# Designing a minibinder against a DUF2017 family protein

A tryptophan, set in a helix among aliphatic, aromatic and acidic side chains, is the landmark of this site on a DUF2017 family protein from Verrucomicrobiota. All structures and binding effects described here were predicted by computation, and none should be taken as an experimental result.

Target sequence: MKILPTLEGGLRIDTEDDGDWKLLQTITHDAVSCDEHLALRLGNLITDEQVAADWREYIIPDLEEAFHADLAHVASSIAAARVECGGGPGPLWITREDAFHWYGSLNQARLALEEIHQFGPSEDLSPMGIPPQSRNAFLRSQFYCAIQSLLLEHVMR

Starting binder, 63 residues: GILSLFRKINDNTYVLLNQEKEGHSTKVELVKDGDDYYLVIYIRDGKIKKKHIVKIEKSDVER

Here is the predicted structure of the unmutated complex.
């Protein structure tokens, strides 16, 4: 798999095999794999009960709606591109217009993996320092982080 | 830390990455004032209009 900036100000993901398509689909699968999400994580920092109640009533539903919309967009884009390529080698395009959908979905996928696997506060751990049953998830998390870095550098500047 | 959940939009203000699209009835910002951080919460839902400012510990924002 290769990921390159486009002349149109987006990214192109060049898939090489069926494993690449499956890896891309894990973004959206990981994003929904646990109940912890951005709004709950931020809400845990709020100690004033009146504020916490408003957070639960107004902020959480709004962010959940945005999250589900981002996720649906990304899942649909991966599925459509996979069909267009017949499940074989080919491009997936992330336009400048799509970037925030992708960033949000990748962010949630990493959050979910961190919650399930407890990789620790430092992201500089090597894969060999991670328990064998969590190594694949750690590598997926690093892959998601790499895509987010490319989005910030080339698309979302 | 939670800083990675935000994008800086000016010298002291960060917005949630998931809310950068229009149409939200709520808005969450992180505001830096010196060494202090504040979570600023705006709620506008029909007739409801509320603003909350919550001090967040620097250790929760940064590593």
């Amino acid at each position: 798999m290769k990921i390159l900036p486009t002349l149109e100000g987006g990214l192109r993901i060049d898939t090489e095999d069926d494993g690449d398509w499956k890896l891309l689909q894990t973004i959206t699968h990981d994003a929904v794999s646990c109940d912890e999400h951005l709004a709950l994580r931020l809400g845990n920092l709020i100690t004033d009960e009146q504020v916490a109640a408003d957070w639960r009533e107004y902020i959480i539903p709004d962010l959940e709606e945005a999250f589900h919309a981002d996720l649906a967009h990304v899942a649909s884009s991966i599925a459509a591109a996979r069909v267009e390529c017949g499940g074989g080698p080919g491009p997936l395009w992330i336009t400048r217009e799509d970037a925030f959908h992708w960033y949000g979905s990748l962010n949630q996928a990493r959050l979910a993996l961190e919650e399930i696997h407890q990789f620790g506060p430092s992201e500089d751990l090597s894969p060999m320092g991670i328990p064998p049953q969590s190594r694949n998830a750690f590598l997926r998390s690093q892959f998601y982080c790499a895509i987010q870095s490319l989005l910030l550098e080339h698309v979302m500047r | 830390g939670i800083l990675s959940l935000f994008r800086k939009i000016n010298d002291n203000t960060y917005v949630l990455l998931n809310q950068e699209k229009e149409g939200h009835s709520t808005k969450v910002e992180l505001v830096k004032d010196g060494d202090d951080y504040y979570l600023v919460i705006y709620i506008r839902d029909g007739k409801i209009k509320k603003k909350h400012i919550v001090k967040i510990e620097k250790s929760d924002v940064e590593r």

The starting binder laid its β-strands across the target's helices. Binder Val28, Leu39 and Ile41 met that tryptophan, target Trp55, while polar binder side chains paired with target Asp54 and Asp62. The binder's N-terminal loop rested on target Leu38, Leu42 and Leu45. In each round, mutations were made in the binder, starting from the best design so far, and judged against it.

## Round 1: Asp60Thr

Binder Asp60, in the C-terminal helix, lay against target Leu45. Replacing it with threonine was predicted to be harmless but brought no gain, so the starting design stayed. Threonine kept the same contact, which apparently did not need a charge.

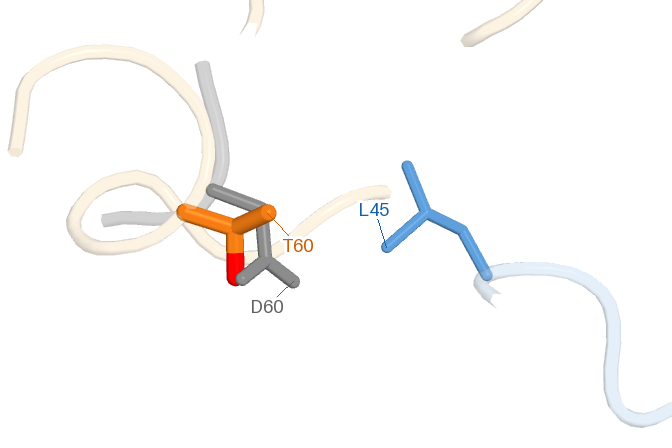
Asp60Thr beside target Leu45, with the old side chain in gray, the new one in orange and target residues in blue. Throughout, dashed lines are the polar contacts of just the one model drawn; the description keeps to bonds found in a majority of the models.

## Round 2: Tyr42Trp

Binder Tyr42, on strand 4, only grazed target Ile59. With tryptophan there, predicted affinity was about the same, and the mutation was not kept. The larger ring made equally little contact, so it probably had no useful target surface within reach.

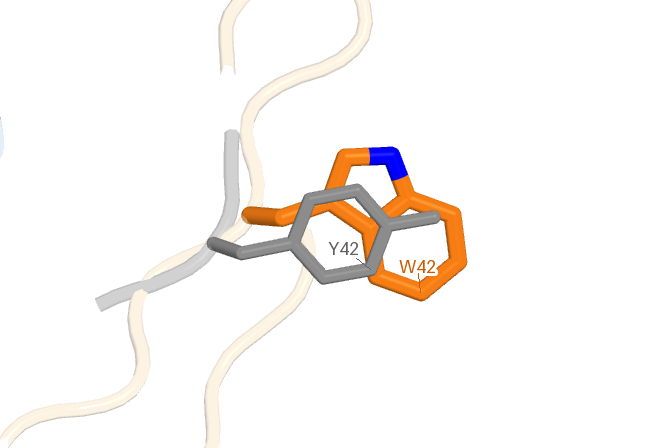
Tyr42Trp, with no target residue near enough to be drawn.

## Round 3: Leu5Ala/Ile48Gln

Binder Leu5, in the N-terminal loop, sat against target Leu38 and Leu42, and binder Ile48, on strand 5, against target Tyr58. Together the mutations were predicted to strengthen binding, and both were carried forward.

Ala5 only brushed target Leu38 and Asn107, and Gln48 hardly reached Tyr58. Some neighbouring contacts were lost too, but binder Ser4 gained a hydrogen bond to target Asn107, Leu16 reached target Phe67, and Leu17 reached target Ile59. Giving up hydrophobic bulk may have let the binder settle better, although this round alone could not credit either mutation.

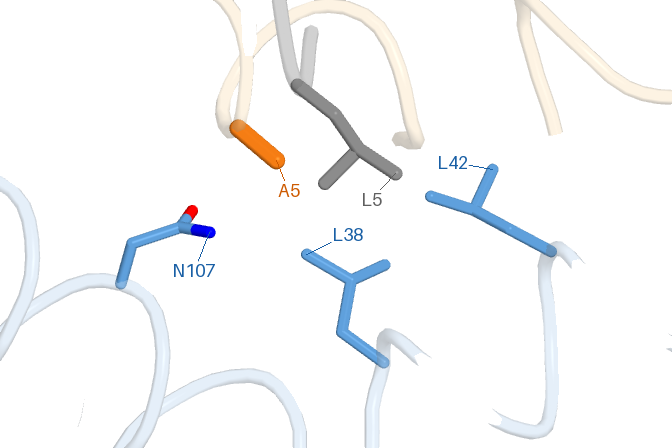
Leu5Ala with target Leu38, Leu42 and Asn107.

## Round 4: Arg7Phe

On strand 1, binder Arg7 leaned on target Phe100. Phenylalanine left the modelled interaction essentially unchanged and was set aside. It touched both Phe100 and target Met156, but the binder lost the bond from Ser4 to target Asn107 and the contact of Leu16 with target Phe67. Gains and losses may have cancelled.

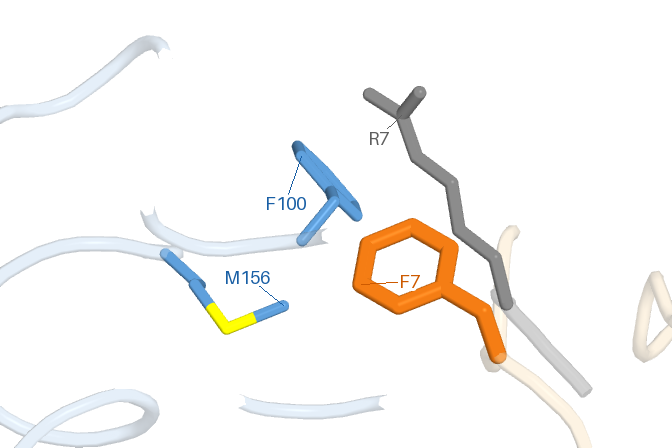
Arg7Phe with target Phe100 and Met156.

## Round 5: Thr26Lys/Val54Tyr

Binder Thr26, on strand 3, nestled against target Tyr58, Ile59 and Asp62 and hydrogen-bonded to the aspartate. Binder Val54, on strand 5, touched target Ile46. This pair was expected to hurt and was dropped.

Tyr54 reached target Ile46, Asp48 and Val51 and hydrogen-bonded to Thr47, whereas Lys26 found no stable partner. The binder shifted, and its Leu17 left target Ile59 and Asp62. A long lysine may fit poorly where threonine sat, even beside an acid, but the bulky tyrosine could equally have caused the move.

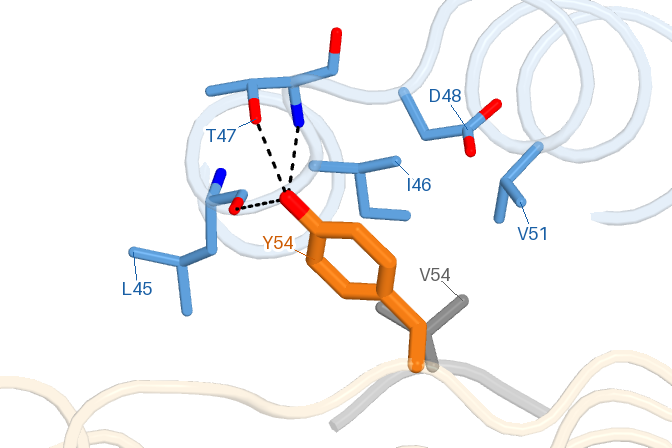
Val54Tyr with target Leu45, Ile46, Thr47, Asp48 and Val51.

## Round 6: Gln19Tyr

Binder Gln19, on strand 2, rested on target Asp62. Tyrosine was predicted to be neutral, so glutamine stayed. The ring kept that contact and added packing and a hydrogen bond with target Glu65. If this spot is exposed, the new bond may have done little more than replace one to water.

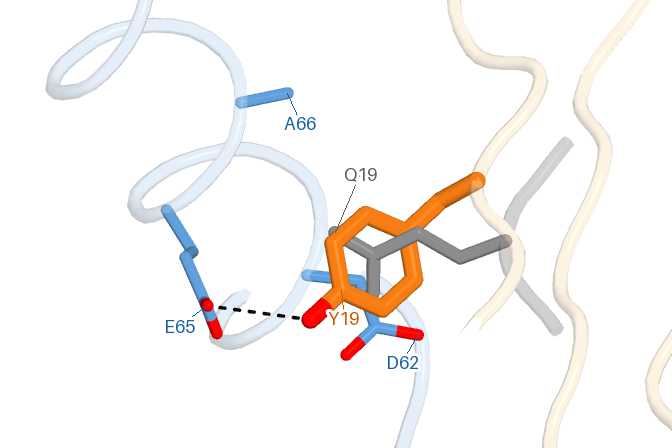
Gln19Tyr with target Asp62, Glu65 and Ala66.

## Round 7: Lys55Tyr

Binder Lys55, on strand 5, had no lasting contact with the target. Predicted affinity hardly moved with tyrosine, which was not retained. It found no partner either, suggesting that this position lay outside the interface.

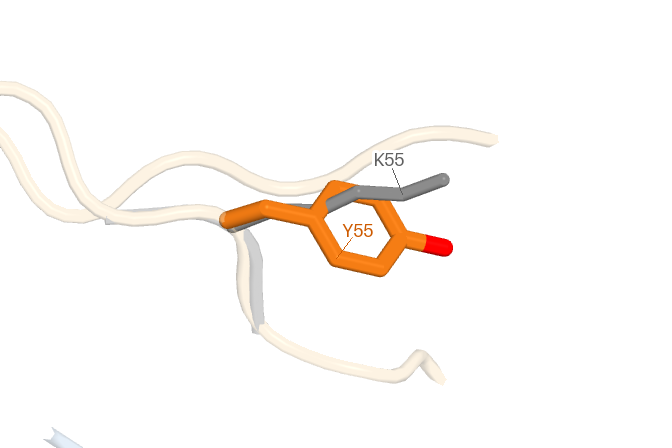
Lys55Tyr, with no target residue close enough to show.

## Round 8: Asp60Glu

Binder Asp60, still against target Leu45, was lengthened to glutamate. The change was expected neither to help nor to hurt, and aspartate remained. Glutamate touched the same leucine, as threonine had, so the contact seemed undemanding about side-chain length as well as charge.

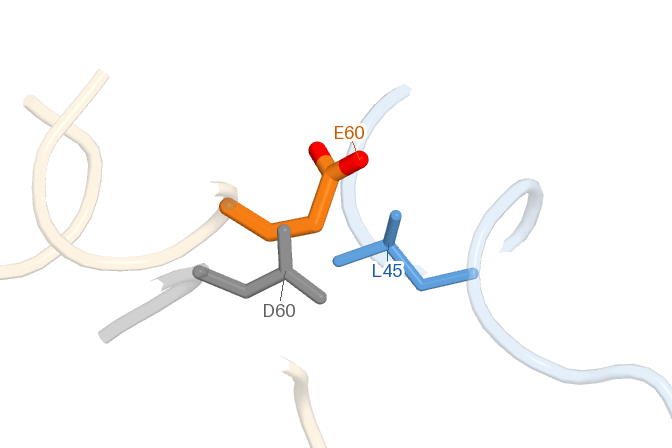
Asp60Glu with target Leu45.

## Round 9: Val15Thr

Binder Val15, on strand 2, made no steady contact with the target. With threonine in its place, the modelled interaction got stronger, and this became the best design so far.

Thr15 had no target partner either. Elsewhere, binder Ile2 regained target Leu45, Leu16 picked up target Leu42, and Ser4 bonded to target Asn107 through a backbone hydrogen bond, while binder Leu39 left target Trp55. Threonine keeps valine's branched shape but adds a hydroxyl, and it may have subtly repositioned the strand and nearby loop. Direct contacts did not explain the gain.

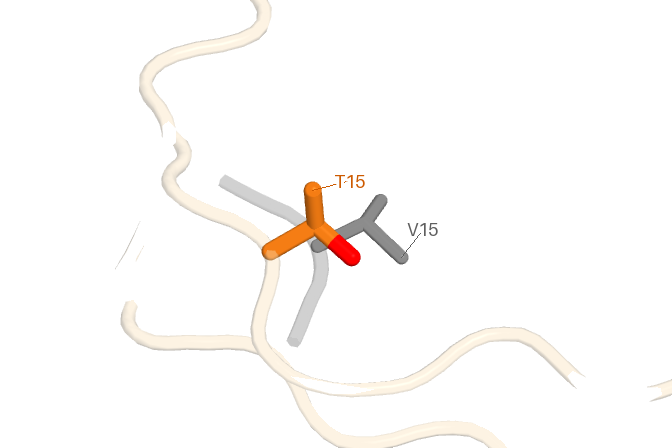
Val15Thr, with no target residue within drawing range.

## Round 10: Ile53Thr

Binder Ile53, on strand 5, likewise had no stable target partner. Threonine here was predicted to be harmful and was discarded. It made no contact itself, yet binder Ile2, Ser4 and Leu16 lost the interactions gained in the previous round. Isoleucine may have supported the binder's own fold, though the interface contacts could not establish that.

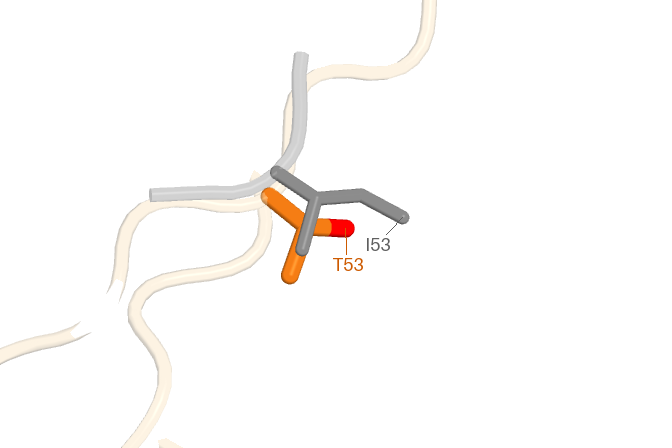
Ile53Thr, with no target residue nearby to draw.

## Round 11: Ala5Leu

Binder Ala5 lightly touched target Leu42, Asn107 and Leu111. Restoring the original leucine was predicted to weaken binding, so alanine stayed.

Leu5 again packed against target Leu38 and Leu42, but the binder moved. Its Ser4 lost the backbone bond to target Asn107, and its Leu17 left target Ile59 and Asp62 for Tyr103. This single reversal favored alanine independently of Gln48. Leucine probably acted as a wedge, making good local contacts at the expense of the overall fit.

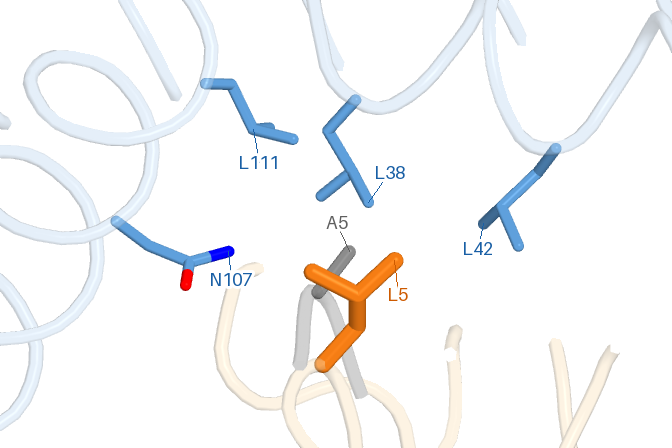
Ala5Leu with target Leu38, Leu42, Asn107 and Leu111.

## Round 12: Leu17Asn

Binder Leu17, on strand 2, lay across target Ile59, Asp62 and Leu63. Predicted affinity was lower with asparagine, and leucine was kept. Asn17 only skimmed target Ala66 and Asp70, and neighbouring binder Leu16 traded target Leu42 for Leu38. A short, polar amide was probably a poor cover for this largely hydrophobic patch.

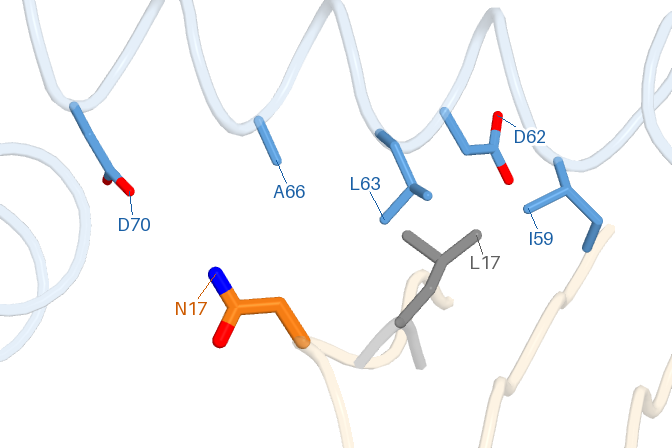
Leu17Asn with target Ile59, Asp62, Leu63, Ala66 and Asp70.

## Round 13: Ser4Pro/Glu62Leu

Binder Ser4 held the backbone hydrogen bond to target Asn107, while binder Glu62, in the helix, had no regular target contact. The modelled interaction got weaker, and neither mutation was adopted.

Pro4 lost the bond and merely brushed target Tyr103, and Leu62 stayed clear of the target. Proline lacks a backbone NH and restricts a loop's shape, making it a plausible cause, but an effect of Leu62 could not be excluded.

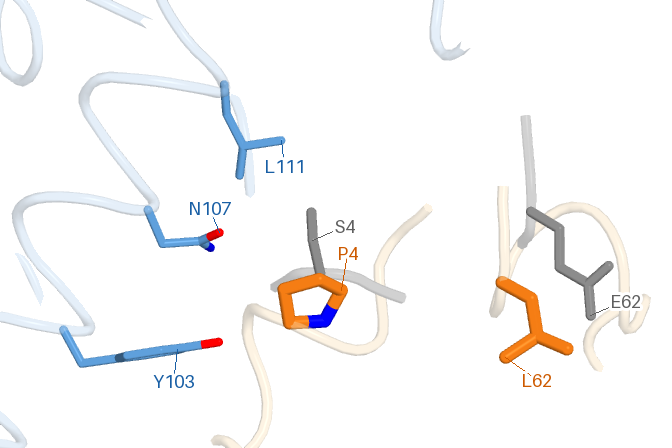
The Ser4Pro/Glu62Leu variant near target Tyr103, Asn107 and Leu111.

## Round 14: Gly1Glu/Leu17Ile

Binder Gly1 just reached target Leu111, and binder Leu17 spanned target Ile59, Asp62 and Leu63. The combination was expected to hurt, leaving the best design so far in place.

Glu1 made the same faint contact as glycine. Ile17 retained Asp62 and Leu63 but lost Ile59, perhaps because isoleucine branches nearer the backbone. Shape may therefore matter as well as hydrophobicity, although the mutations were not separated.

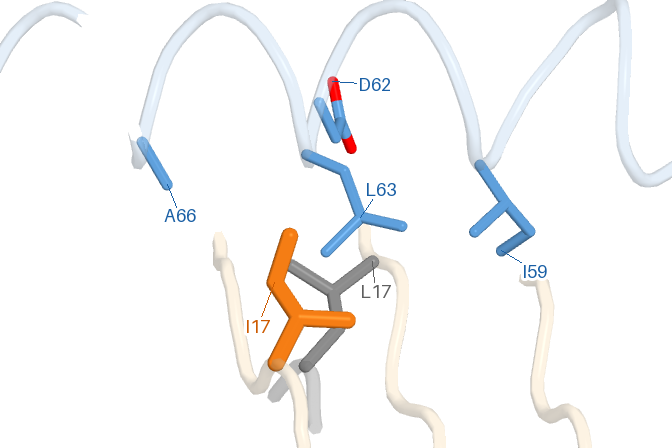
Leu17Ile with target Ile59, Asp62, Leu63 and Ala66.

## Round 15: Ser4Asp/Gln19Ile

Binder Ser4 was bonded to target Asn107, and binder Gln19 lay on target Asp62. These mutations were jointly predicted to be harmful and were not kept.

Asp4 lost the bond, making only slight contact with target Tyr103 and Asn107. Ile19 still touched Asp62, but binder Thr26 no longer packed against it. Either a charge in the loop or a purely nonpolar group beside the target's acid could have been responsible.

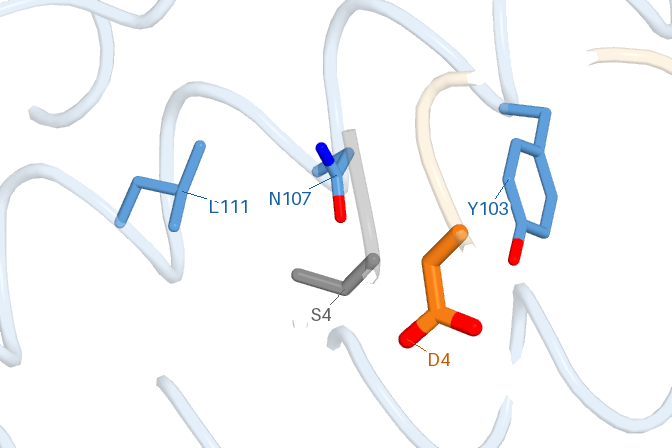
Ser4Asp with target Tyr103, Asn107 and Leu111.

## Round 16: Leu17Ala

Binder Leu17, in contact with target Ile59, Asp62 and Leu63, was trimmed to alanine. The modelled interaction weakened, and leucine again stayed. Ala17 made only glancing contact with target Leu63 and Ala66. Like asparagine and isoleucine, it missed Ile59, suggesting that leucine's reach was what suited the position.

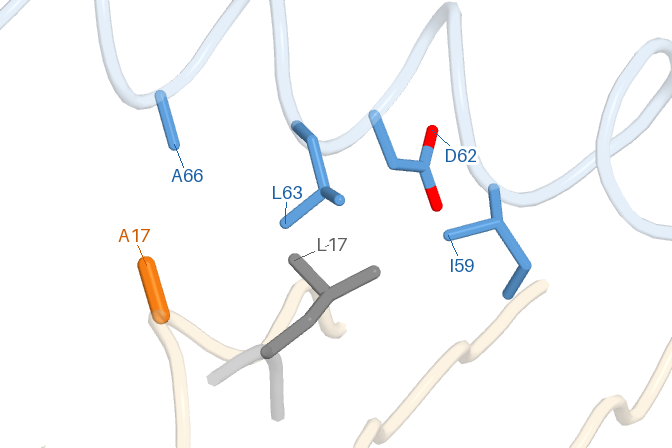
Leu17Ala with target Ile59, Asp62, Leu63 and Ala66.

## Round 17: Leu16Lys

Binder Leu16, on strand 2, sat among target Leu42, Leu63 and Phe67. Lysine lowered predicted affinity and was rejected. It kept Leu63 and Phe67 and exchanged Leu42 for target Leu38, while binder Ile2 lost target Leu45. Its hydrocarbon stem could still pack, but placing a charge among nonpolar side chains probably carried a desolvation cost.

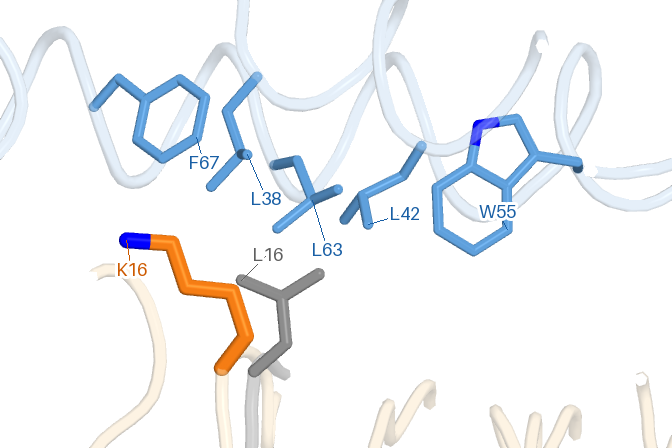
Leu16Lys with target Leu38, Leu42, Trp55, Leu63 and Phe67.

## Round 18: Ser4His/Thr26Leu

Binder Ser4 made its backbone bond to target Asn107. Binder Thr26 touched target Tyr58, Ile59 and Asp62, hydrogen-bonding to the last. The pair was predicted to weaken binding and was left behind.

His4 preserved the backbone bond and added contact with target Arg110. Leu26 kept threonine's neighbours but could not hydrogen-bond to Asp62, and binder Ile43 lost target Ile59. Covering a carboxylate while removing its partner is a plausible cost, though histidine may also have contributed.

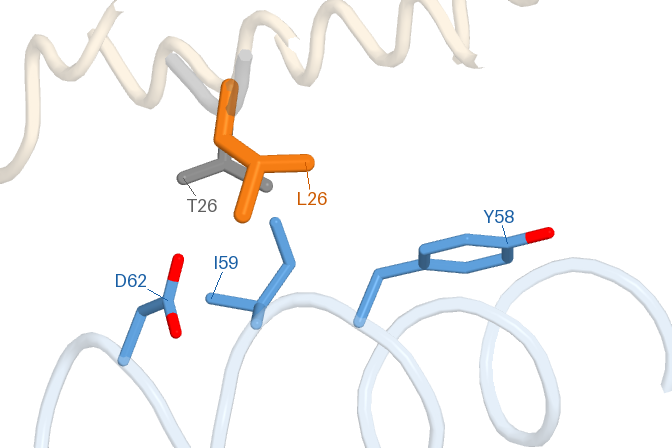
Thr26Leu with target Tyr58, Ile59 and Asp62.

## Round 19: His52Val

Binder His52, on strand 5, packed against target Val51 and hydrogen-bonded to target Asp54. Predicted affinity was far lower with valine, which was not kept.

Val52 still touched Val51, but the hydrogen bond was gone and the binder shifted. Binder Leu17 lost target Ile59, Asp62 and Leu63 altogether. The histidine probably helped fix the orientation of the whole sheet, which would explain why the damage spread so far.

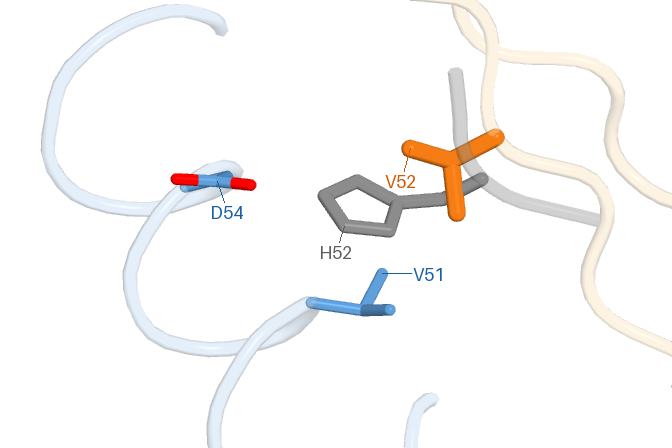
His52Val with target Val51 and Asp54.

## The resulting design

The best design overall came from round 9 and carried Leu5Ala/Val15Thr/Ile48Gln. Its predicted binding was stronger than that of the start, and its interface was modelled with confidence.

Final binder: GILSAFRKINDNTYTLLNQEKEGHSTKVELVKDGDDYYLVIYIRDGKQKKKHIVKIEKSDVER

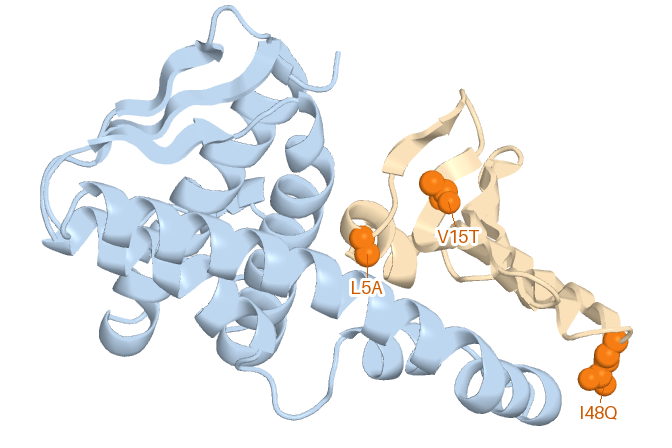
The whole final complex, with the target in pale blue, the binder in pale orange and side chains that differ from the start as orange spheres.

## What this target wants from a binder

The predictions favored a hydrophobic centre with polar partners for the target's acids. Binder Leu16 fitted among target Leu42, Leu63 and Phe67, and Leu17 covered target Ile59 and Leu63. A charge at 16, or a small or polar residue at 17, was disfavored. Binder Val28, Ile41 and Ile43 covered the stretch around target Trp55, Tyr58 and Ile59, but were never varied.

Among the polar contacts, the clearest preference was for binder His52 beside target Asp54, which also formed a salt bridge with binder Lys50. Target Asp62 took hydrogen bonds from binder His24 and Thr26. Thr26 and the loop residue Ser4 look worth keeping, although both were changed only in paired mutations.

The predictions also favored a small side chain at binder position 5, where leucine displaced the binder. Away from direct contact, they preferred threonine at 15 and isoleucine at 53. Aromatic residues at binder positions 7, 19, 42 and 55 offered no predicted gain, nor did the changes at 60. Above all, the predictions argued against gaining local contacts at the cost of pulling binder Leu17 off target Ile59, or leaving target Asp54 without its histidine partner.